A site that mixes greasy side chains, charged groups and exposed strand backbone poses a three-part chemical problem: a binder has to cover the first, accommodate the second and hydrogen-bond to the third. The site here lay on a bacterial putative restriction endonuclease domain-containing protein, and the binder was a 66-residue miniprotein. All complexes were modeled, so both structures and binding outcomes were predictions rather than measurements.

Target sequence: MGTQTVQTRRFSRQDYERLVAEGFFHPEERLELVDGELVMMTPQGSRHATAVRLTEDALRAVFGIGFDVRVQLPLALDPDSEPEPDLAVVVGSPRDYRDAHPQTAVLIVEVTDTTRSYDRERKARLYARAGIPEYWIVNLLEGYVEIYRHPAIVSSSDAAYQSRSIASSSDTISPVAAPERSLAVADLLP

Starting binder: MKKYSEREKEEVRELLFEYLRENGNNFGDEDGEIFIITEEDVKEFLKTLKDPRLREIFLYLFPGLR

Predicted starting complex, target first:
Amino acid sequence: MGTQTVQTRRFSRQDYERLVAEGFFHPEERLELVDGELVMMTPQGSRHATAVRLTEDALRAVFGIGFDVRVQLPLALDPDSEPEPDLAVVVGSPRDYRDAHPQTAVLIVEVTDTTRSYDRERKARLYARAGIPEYWIVNLLEGYVEIYRHPAIVSSSDAAYQSRSIASSSDTISPVAAPERSLAVADLLP
Amino acid sequence: MKKYSEREKEEVRELLFEYLRENGNNFGDEDGEIFIITEEDVKEFLKTLKDPRLREIFLYLFPGLR
């Protein structure tokens, strides 16, 4: 690119990855890039960490061979977005992504212990726009899982999941990409 | 090789985050803190940074702002 005379309001994924490589951000900081904005979150507590581990175990049991369960690793969803969801299930093996982060997933899971709308609004919109077929929010505060399915582009500048449901602690869930298997919601909760 | 030491980059980082805490918008929920940094926030910070040494370190880190 020549002289930067274009006014931009957005960080690119390339800009973000360069800052990370330079060590500008501290290793303990939770960071992601969403729609060209840098998002930093405070560290999560032991309940969050436990739920992530329980969910990892449950997903590995359900998704067997042919899938990789990734924990708090980047997804390169578009030129301006590189989230680090708590869990993502991708097709393939770890070595398939040696040279580049996954660009999609069959399931994304975020674990939250707050009333924060970020996961329901910004993240759900991002994931729907990226065509991620299934998105879960494991809600530790309320003790249930919010399930988003059927992503759609709803306008030239917007996307949303067309289906949202709640699975309570007494329910099971069959993931879209593993419909013959199920996991108990209670197994994801600390 | 990195052009600036970790201490020099940390110095600029601390000034940026102090600026953002005083002038930025937190996105979010009552129970959690999400701290959002936009390119516009960074451009506005640069206008406040008068020390030429610190400006050059910052522009090395954010070269699109030159």
């Amino acid at each position: 690119m020549g002289t930067q005379t274009v006014q931009t309001r957005r960080f690119s994924r390339q800009d973000y990855e360069r800052l990370v490589a330079e060590g500008f951000f501290h290793p303990e900081e939770r960071l992601e890039l969403v729609d060209g904005e840098l998002v930093m979150m405070t560290p999560q507590g032991s309940r969050h960490a436990t739920a992530v581990r329980l969910t990892e175990d449950a997903l590995r049991a359900v998704f067997g061979i042919g899938f990789d369960v990734r924990v708090q690793l980047p997804l390169a969803l578009d030129p301006d977005s590189e989230p680090e969801p708590d869990l993502a299930v991708v097709v393939g093996s770890p070595r398939d992504y040696r040279d580049a982060h996954p660009q999609t997933a069959v399931l994304i899971v975020e674990v939250t212990d707050t009333t924060r709308s970020y996961d329901r609004e910004r993240k759900a919109r991002l994931y729907a726009r990226a065509g991620i077929p299934e998105y879960w929010i494991v809600n530790l505060l309320e003790g249930y899982v919010e399930i988003y399915r059927h992503p759609a582009i709803v306008s030239s500048s917007d996307a949303a999941y067309q289906s949202r449901s709640i699975a309570s602690s007494s329910d099971t869930i069959s993931p879209v990409a593993a419909p013959e298997r199920s996991l108990a919601v209670a197994d994801l909760l600390p | 090789m990195k052009k600036y030491s970790e201490r020099e980059k940390e110095e600029v980082r601390e000034l940026l985050f102090e600026y953002l805490r005083e002038n930025g918008n937190n996105f979010g929920d009552e129970d959690g803190e999400i701290f959002i940094i936009t390119e516009e926030d960074v451009k506005e910070f640069l206008k406040t940074l008068k020390d030429p040494r610190l400006r050059e370190i910052f522009l090395y880190l954010f070269p699109g702002l030159r």

At the outset, the binder's short strand paired with target Leu38 and Met40, while its helices and final loop lay against target Phe11, Phe24 and their neighbors. Each mutant carried one swap and was compared with the template, the best design up to that point.

The flag on p.Ile37Leu was a predicted affinity loss. In the binder's strand, Ile37 had rested against target Leu38 and shared a backbone hydrogen bond with it. The mutant could not be placed reliably on the target, so its contacts offered no explanation.

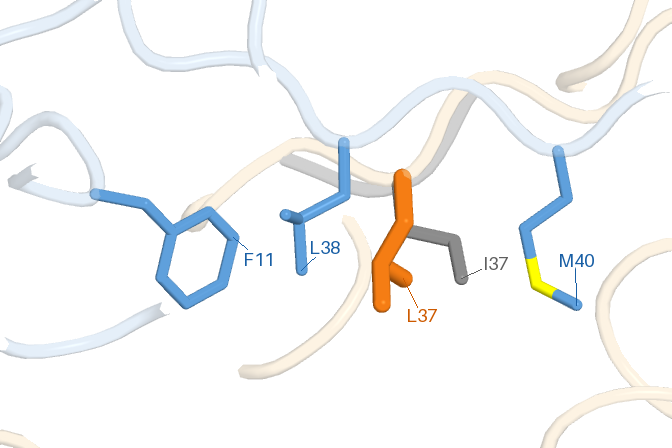
The p.Ile37Leu swap near target Phe11, Leu38 and Met40, with the old side chain gray, the new one orange and target residues blue. In every panel, a dashed line is a polar contact in that particular model; the text counts only contacts that most of the models share.

Introduced into the template, p.Ile36Met produced a loss in modeled binding. This strand residue traded target Glu37 for target Arg122, and binder Leu61 gained contact with target Leu19. Flexible methionine may have supported the strand less well than beta-branched isoleucine.

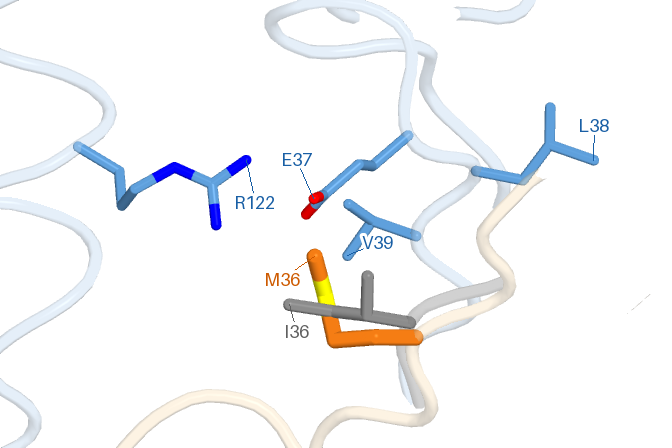
The p.Ile36Met swap with target Glu37, Val39 and Arg122.

For p.Glu40Gln, in the binder's second helix, the computed verdict was neutral. Removing the charge ended a salt bridge to target Arg9, and binder Val42 lost touch with target Phe11. The bridge apparently contributed little, as is common when water competes for the charges.

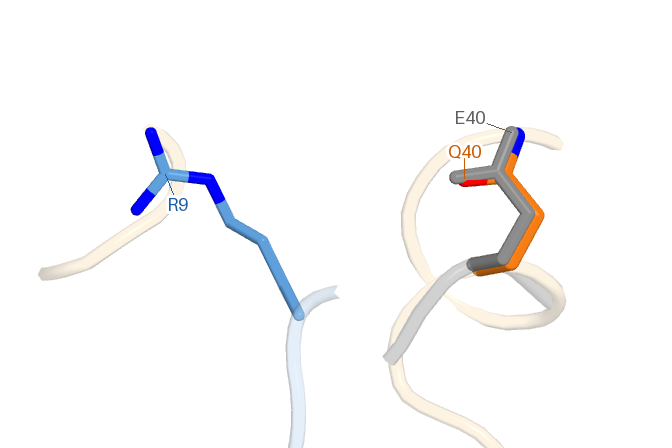
The p.Glu40Gln swap beside target Arg9.

According to the structural model, p.Glu10Tyr decreased binding. From the binder's first helix, Glu10 had hydrogen-bonded to target His26, which tyrosine only grazed. The ring seemingly offered nothing to replace that polar link.

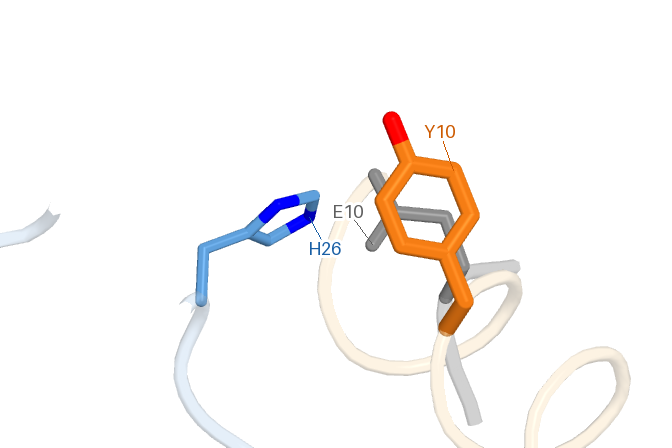
The p.Glu10Tyr swap beside target His26.

Introducing p.Glu33Leu gave a predicted improvement in binding, and this mutant became the template. In the loop before the binder's strand, glutamate had only brushed target Met40, Met41 and Thr42. Leucine settled against target Val39, Met41 and Tyr118, a largely nonpolar patch. Binder Ile34 left target Arg116 and Tyr118 for Met40, and new backbone hydrogen bonds joined binder Gly32 to target Thr42 and binder Ile34 to target Met40. A better-matched side chain thus seemed to extend the strand pairing.

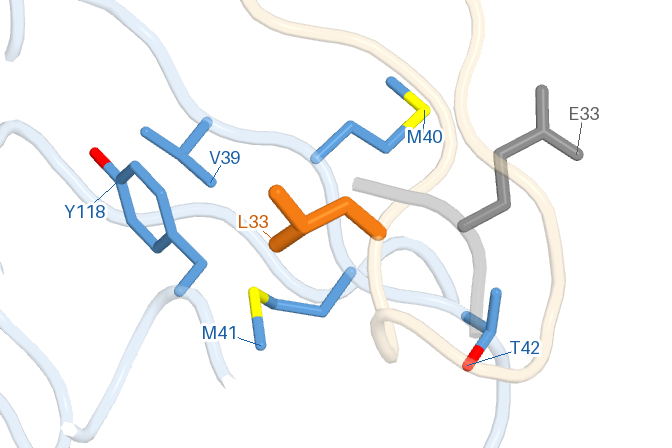
The p.Glu33Leu swap among target Val39, Met40, Met41, Thr42 and Tyr118.

The short version for p.Gly64Met was better expected binding, and it was carried forward. Glycine, in the binder's final loop, had offered a backbone hydrogen bond to target Arg9. Methionine instead lay across target Arg9, Phe11 and Asp15. The added coverage probably outweighed both that bond and a lost contact between binder Asp31 and target Arg116.

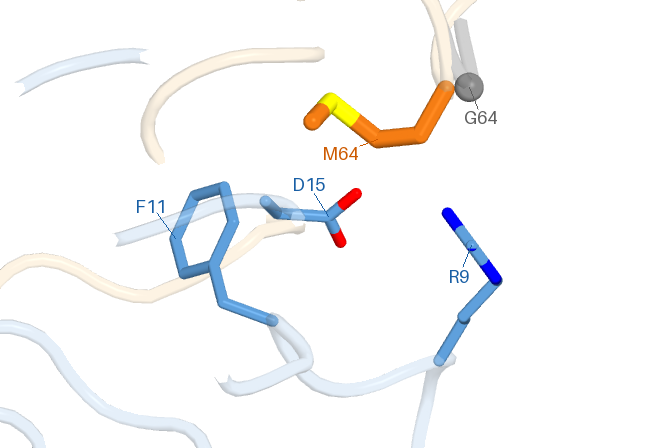
The p.Gly64Met swap with target Arg9, Phe11 and Asp15.

The model flagged p.Ile37Val as a possible affinity loss. Valine preserved the strand's backbone bond and side-chain contact with target Leu38, but binder Met64 came away from target Phe11. Being one carbon smaller, valine may have filled this nonpolar corner less completely.

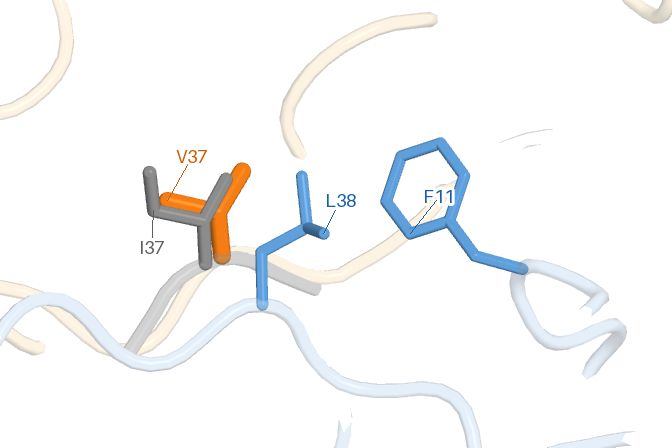
The p.Ile37Val swap near target Phe11 and Leu38.

Placed in the template, p.Phe62Val produced a large loss in predicted binding. From the binder's final loop, Phe62 had nestled among target Phe11, Leu19 and Phe24. With valine, no trustworthy complex emerged. A small side chain presumably could not span this hydrophobic cluster, suggesting that the ring was an anchor.

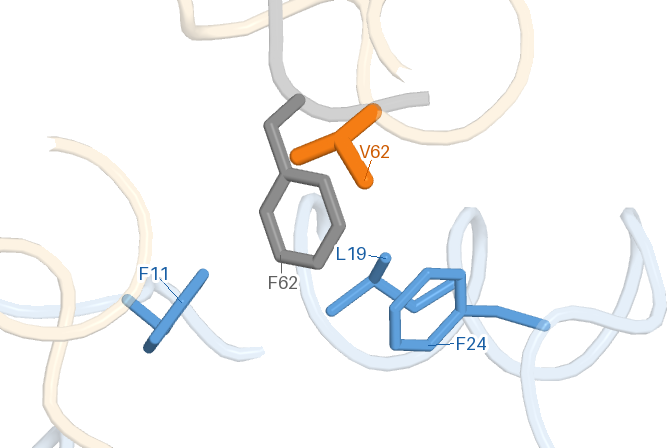
The p.Phe62Val swap among target Phe11, Leu19 and Phe24.

On p.Glu39Phe, the modeled verdict was favorable, making it the next template. In the binder's second helix, Glu39 had touched target Arg9 and Phe11 and formed a salt bridge with the arginine. Phenylalanine gave up the bridge but covered target Arg9, Arg10 and Phe11. Binder Ile36 lost contact with target Tyr118, as did binder Met64 with target Arg9. Broad packing appeared to matter more here than charge pairing.

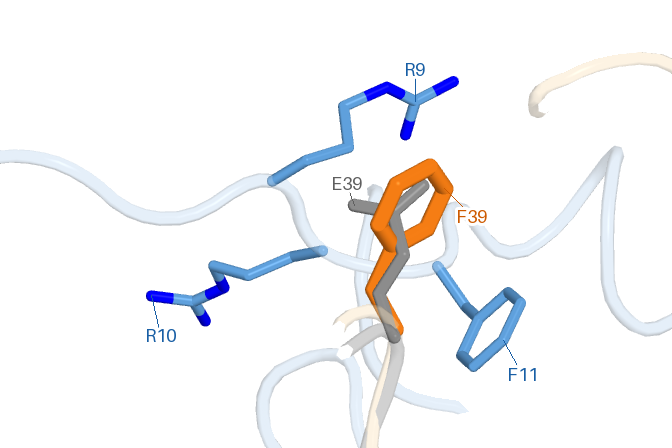
The p.Glu39Phe swap with target Arg9, Arg10 and Phe11.

According to the model, p.Ile37Leu, tried again on this newer template, left binding essentially unaffected and was not kept. Leucine retained the backbone bond and packing with target Leu38, although binder Leu61 slipped off target Glu22. The swaps adopted since the first attempt may have steadied the interface enough to tolerate a different shape of the same size.

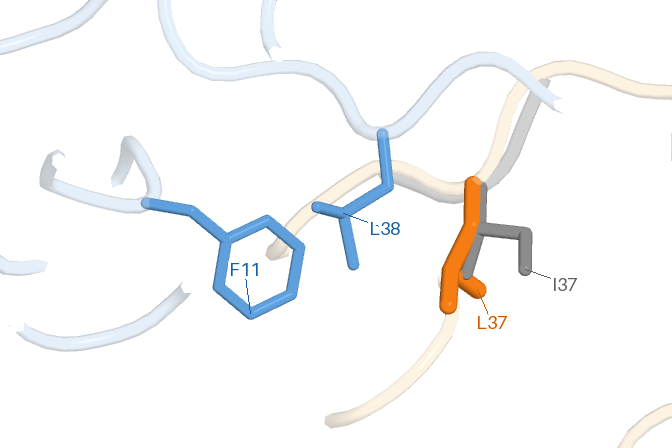
The p.Ile37Leu swap near target Phe11 and Leu38.

Introducing p.Glu30Asp brought no real shift in computed binding, so the template stood. This binder loop residue kept its backbone hydrogen bond to target Thr114 and added one to Thr115. Since the backbone made these links, side-chain length probably mattered little.

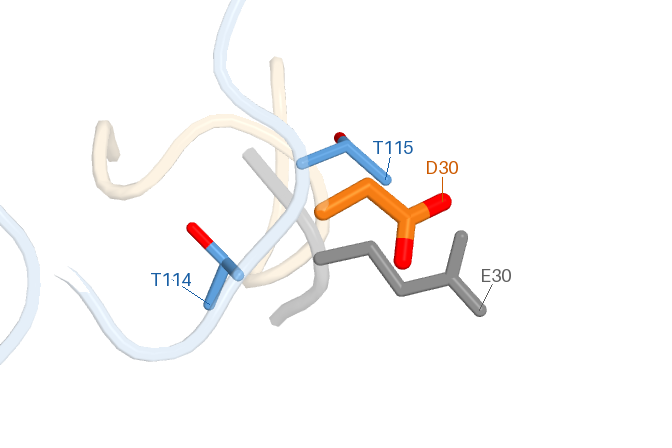
The p.Glu30Asp swap beside target Thr114 and Thr115.

In short, p.Arg13Met was expected to bind worse. From the binder's first helix, Arg13 had lain against target Phe24 and His26, hydrogen-bonded to the Phe24 backbone and formed a salt bridge with target Glu29. Methionine touched target Phe24 and Phe25 but could supply neither polar bond. Binder Lys9, Glu10 and Leu16 also lost interactions with target Glu22, His26 and Phe24, respectively, while binder Asp31 gained target Thr114. Arginine appeared to organize this side of the interface.

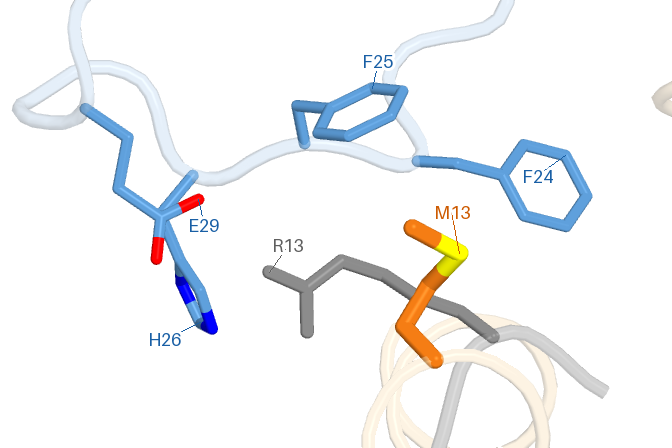
The p.Arg13Met swap with target Phe24, Phe25, His26 and Glu29.

The flag on p.Phe39Arg was a predicted drop in affinity. The binder's new arginine retained contact with target Arg9, Arg10 and Phe11, reached Thr8, and hydrogen-bonded to the backbone of Thr8 and Arg10. These richer contacts did not explain the decline, a reminder that extra bonds need not add up to a gain.

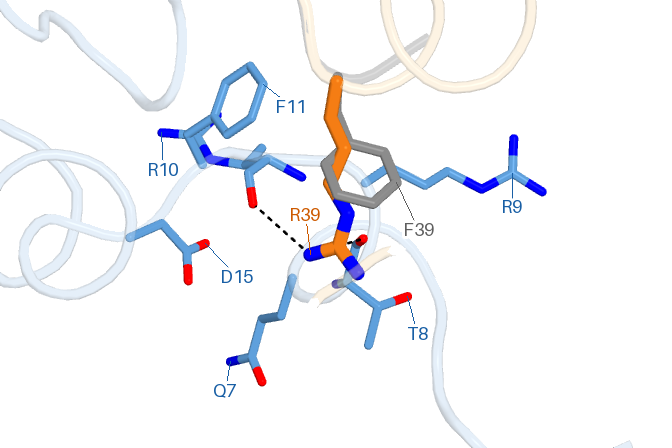
The p.Phe39Arg swap along target Thr8, Arg9, Arg10 and Phe11.

Introduced into the template, p.Val42Tyr produced a steep loss in modeled binding. In the binder's second helix, Val42 had touched target Phe11. Tyrosine reached target Leu38 as well, while binder Glu30 lost its backbone bond to target Thr114. The bulky ring, with its polar hydroxyl, may have crowded a snug nonpolar space.

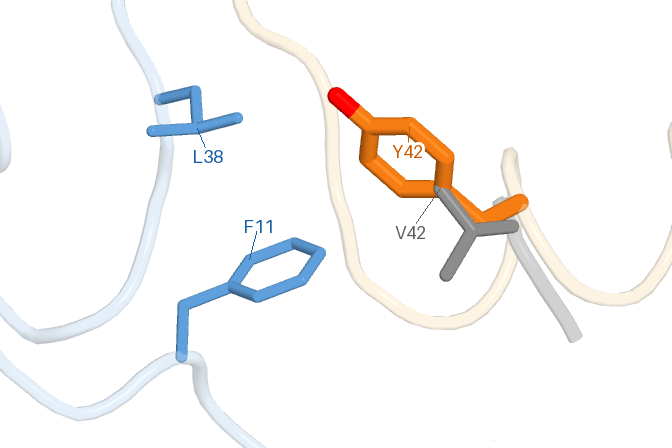
The p.Val42Tyr swap near target Phe11 and Leu38.

For p.Leu61Lys, in the binder's third helix, the predicted verdict was unfavorable. Lysine kept leucine's contacts with target Glu22 and Phe24 and hydrogen-bonded to the Glu22 backbone. However, binder Lys9 lost its salt bridge and backbone bond to that glutamate, and binder Arg13 lost its bond to the target Phe24 backbone. The new charge may have displaced existing partners, a cost that fresh contacts around the binder's strand did not appear to repay.

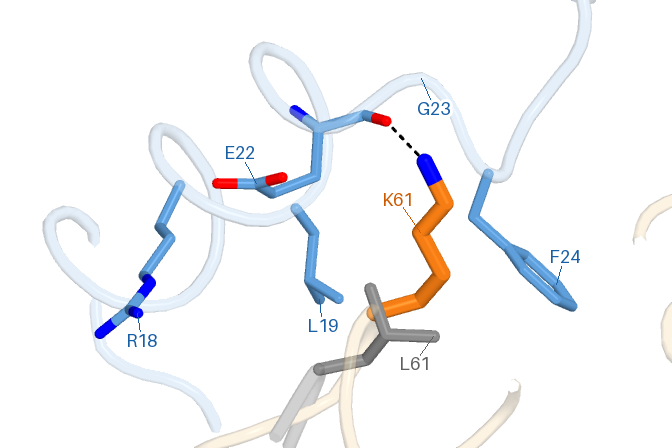
The p.Leu61Lys swap with target Leu19, Glu22 and Phe24.

According to the structural model, p.Phe39Lys left binding about the same, and phenylalanine stayed. Lysine stretched along target Thr8 through Phe11. Binder Lys43 gained a hydrogen bond to the target Thr8 backbone, while binder Glu30 lost its bond to target Thr114. Lysine's hydrocarbon stem may have stood in for the ring, though the contacts left unclear why arginine had not done as well.

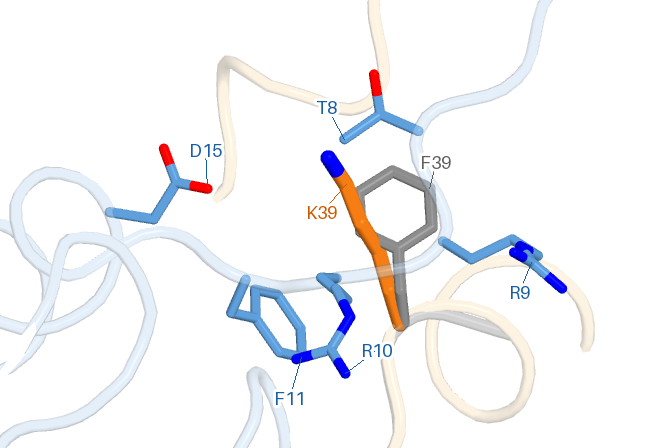
The p.Phe39Lys swap along target Thr8, Arg9, Arg10 and Phe11.

Introducing p.Phe39Asp gave a decline in computed binding. The binder's short aspartate touched only target Arg9, leaving Arg10 and Phe11. As with the original glutamate, an opposite charge seemed a poor substitute for covering this stretch.

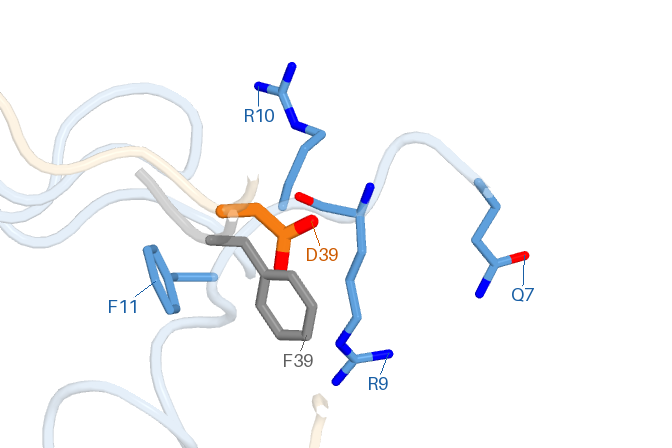
The p.Phe39Asp swap near target Arg9, Arg10 and Phe11.

The short version for p.Asp29Pro was stronger predicted binding, and the swap was kept. Both residues, in the loop ahead of the binder's strand, merely skimmed target Thr114. Target Glu22 actually lost its salt bridge with binder Lys9 and its contact with binder Leu61, so contacts did not account for the gain. Proline may have stiffened the loop in a useful shape.

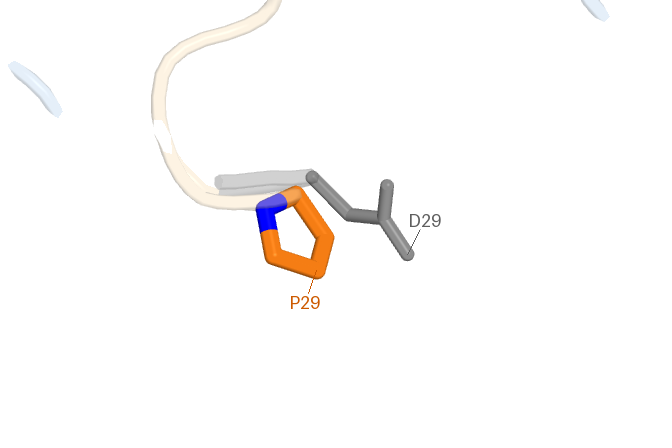
The p.Asp29Pro swap, with no target residue close enough to be drawn.

The best design combined p.Glu33Leu, p.Gly64Met, p.Glu39Phe and p.Asp29Pro. It had a confidently modeled interface and was predicted to bind far better than the starting binder.

Final binder: MKKYSEREKEEVRELLFEYLRENGNNFGPEDGLIFIITFEDVKEFLKTLKDPRLREIFLYLFPMLR

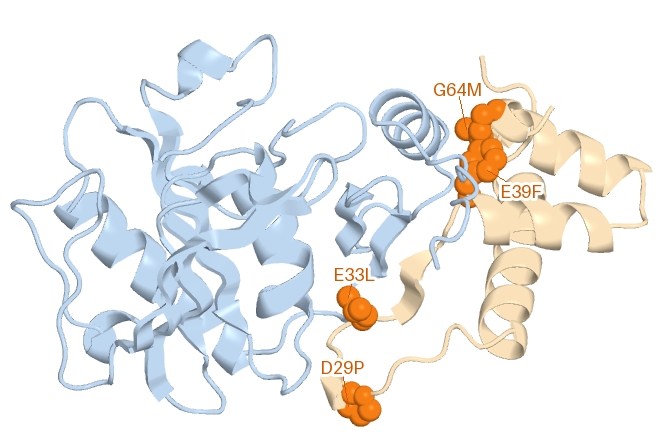
The final complex, with the target pale blue, the binder pale orange and side chains that differ from the start shown as orange spheres.

Overall, the predictions favored nonpolar coverage around a paired strand. On the binder, that meant aromatic Phe62 among target Phe11, Leu19 and Phe24, compact Val42 beside target Phe11, and Leu33 against target Met41 and Tyr118. Isoleucine suited binder positions 36 and 37, in the strand bonded to target Leu38 and Met40. Binder position 39 did best with phenylalanine or lysine along target Arg9 to Phe11, position 64 with methionine near target Asp15, and position 29 with proline. The polar residues worth preserving were binder Arg13 and Glu10, facing target Phe24, His26 and Glu29.

The predictions argued against shrinking binder residues 37 or 62, putting a bulky ring at 42, placing lysine at 61, using an acid or arginine at 39, or stripping the polar bonds from 10 and 13. Salt bridges to target Arg9, by contrast, appeared dispensable.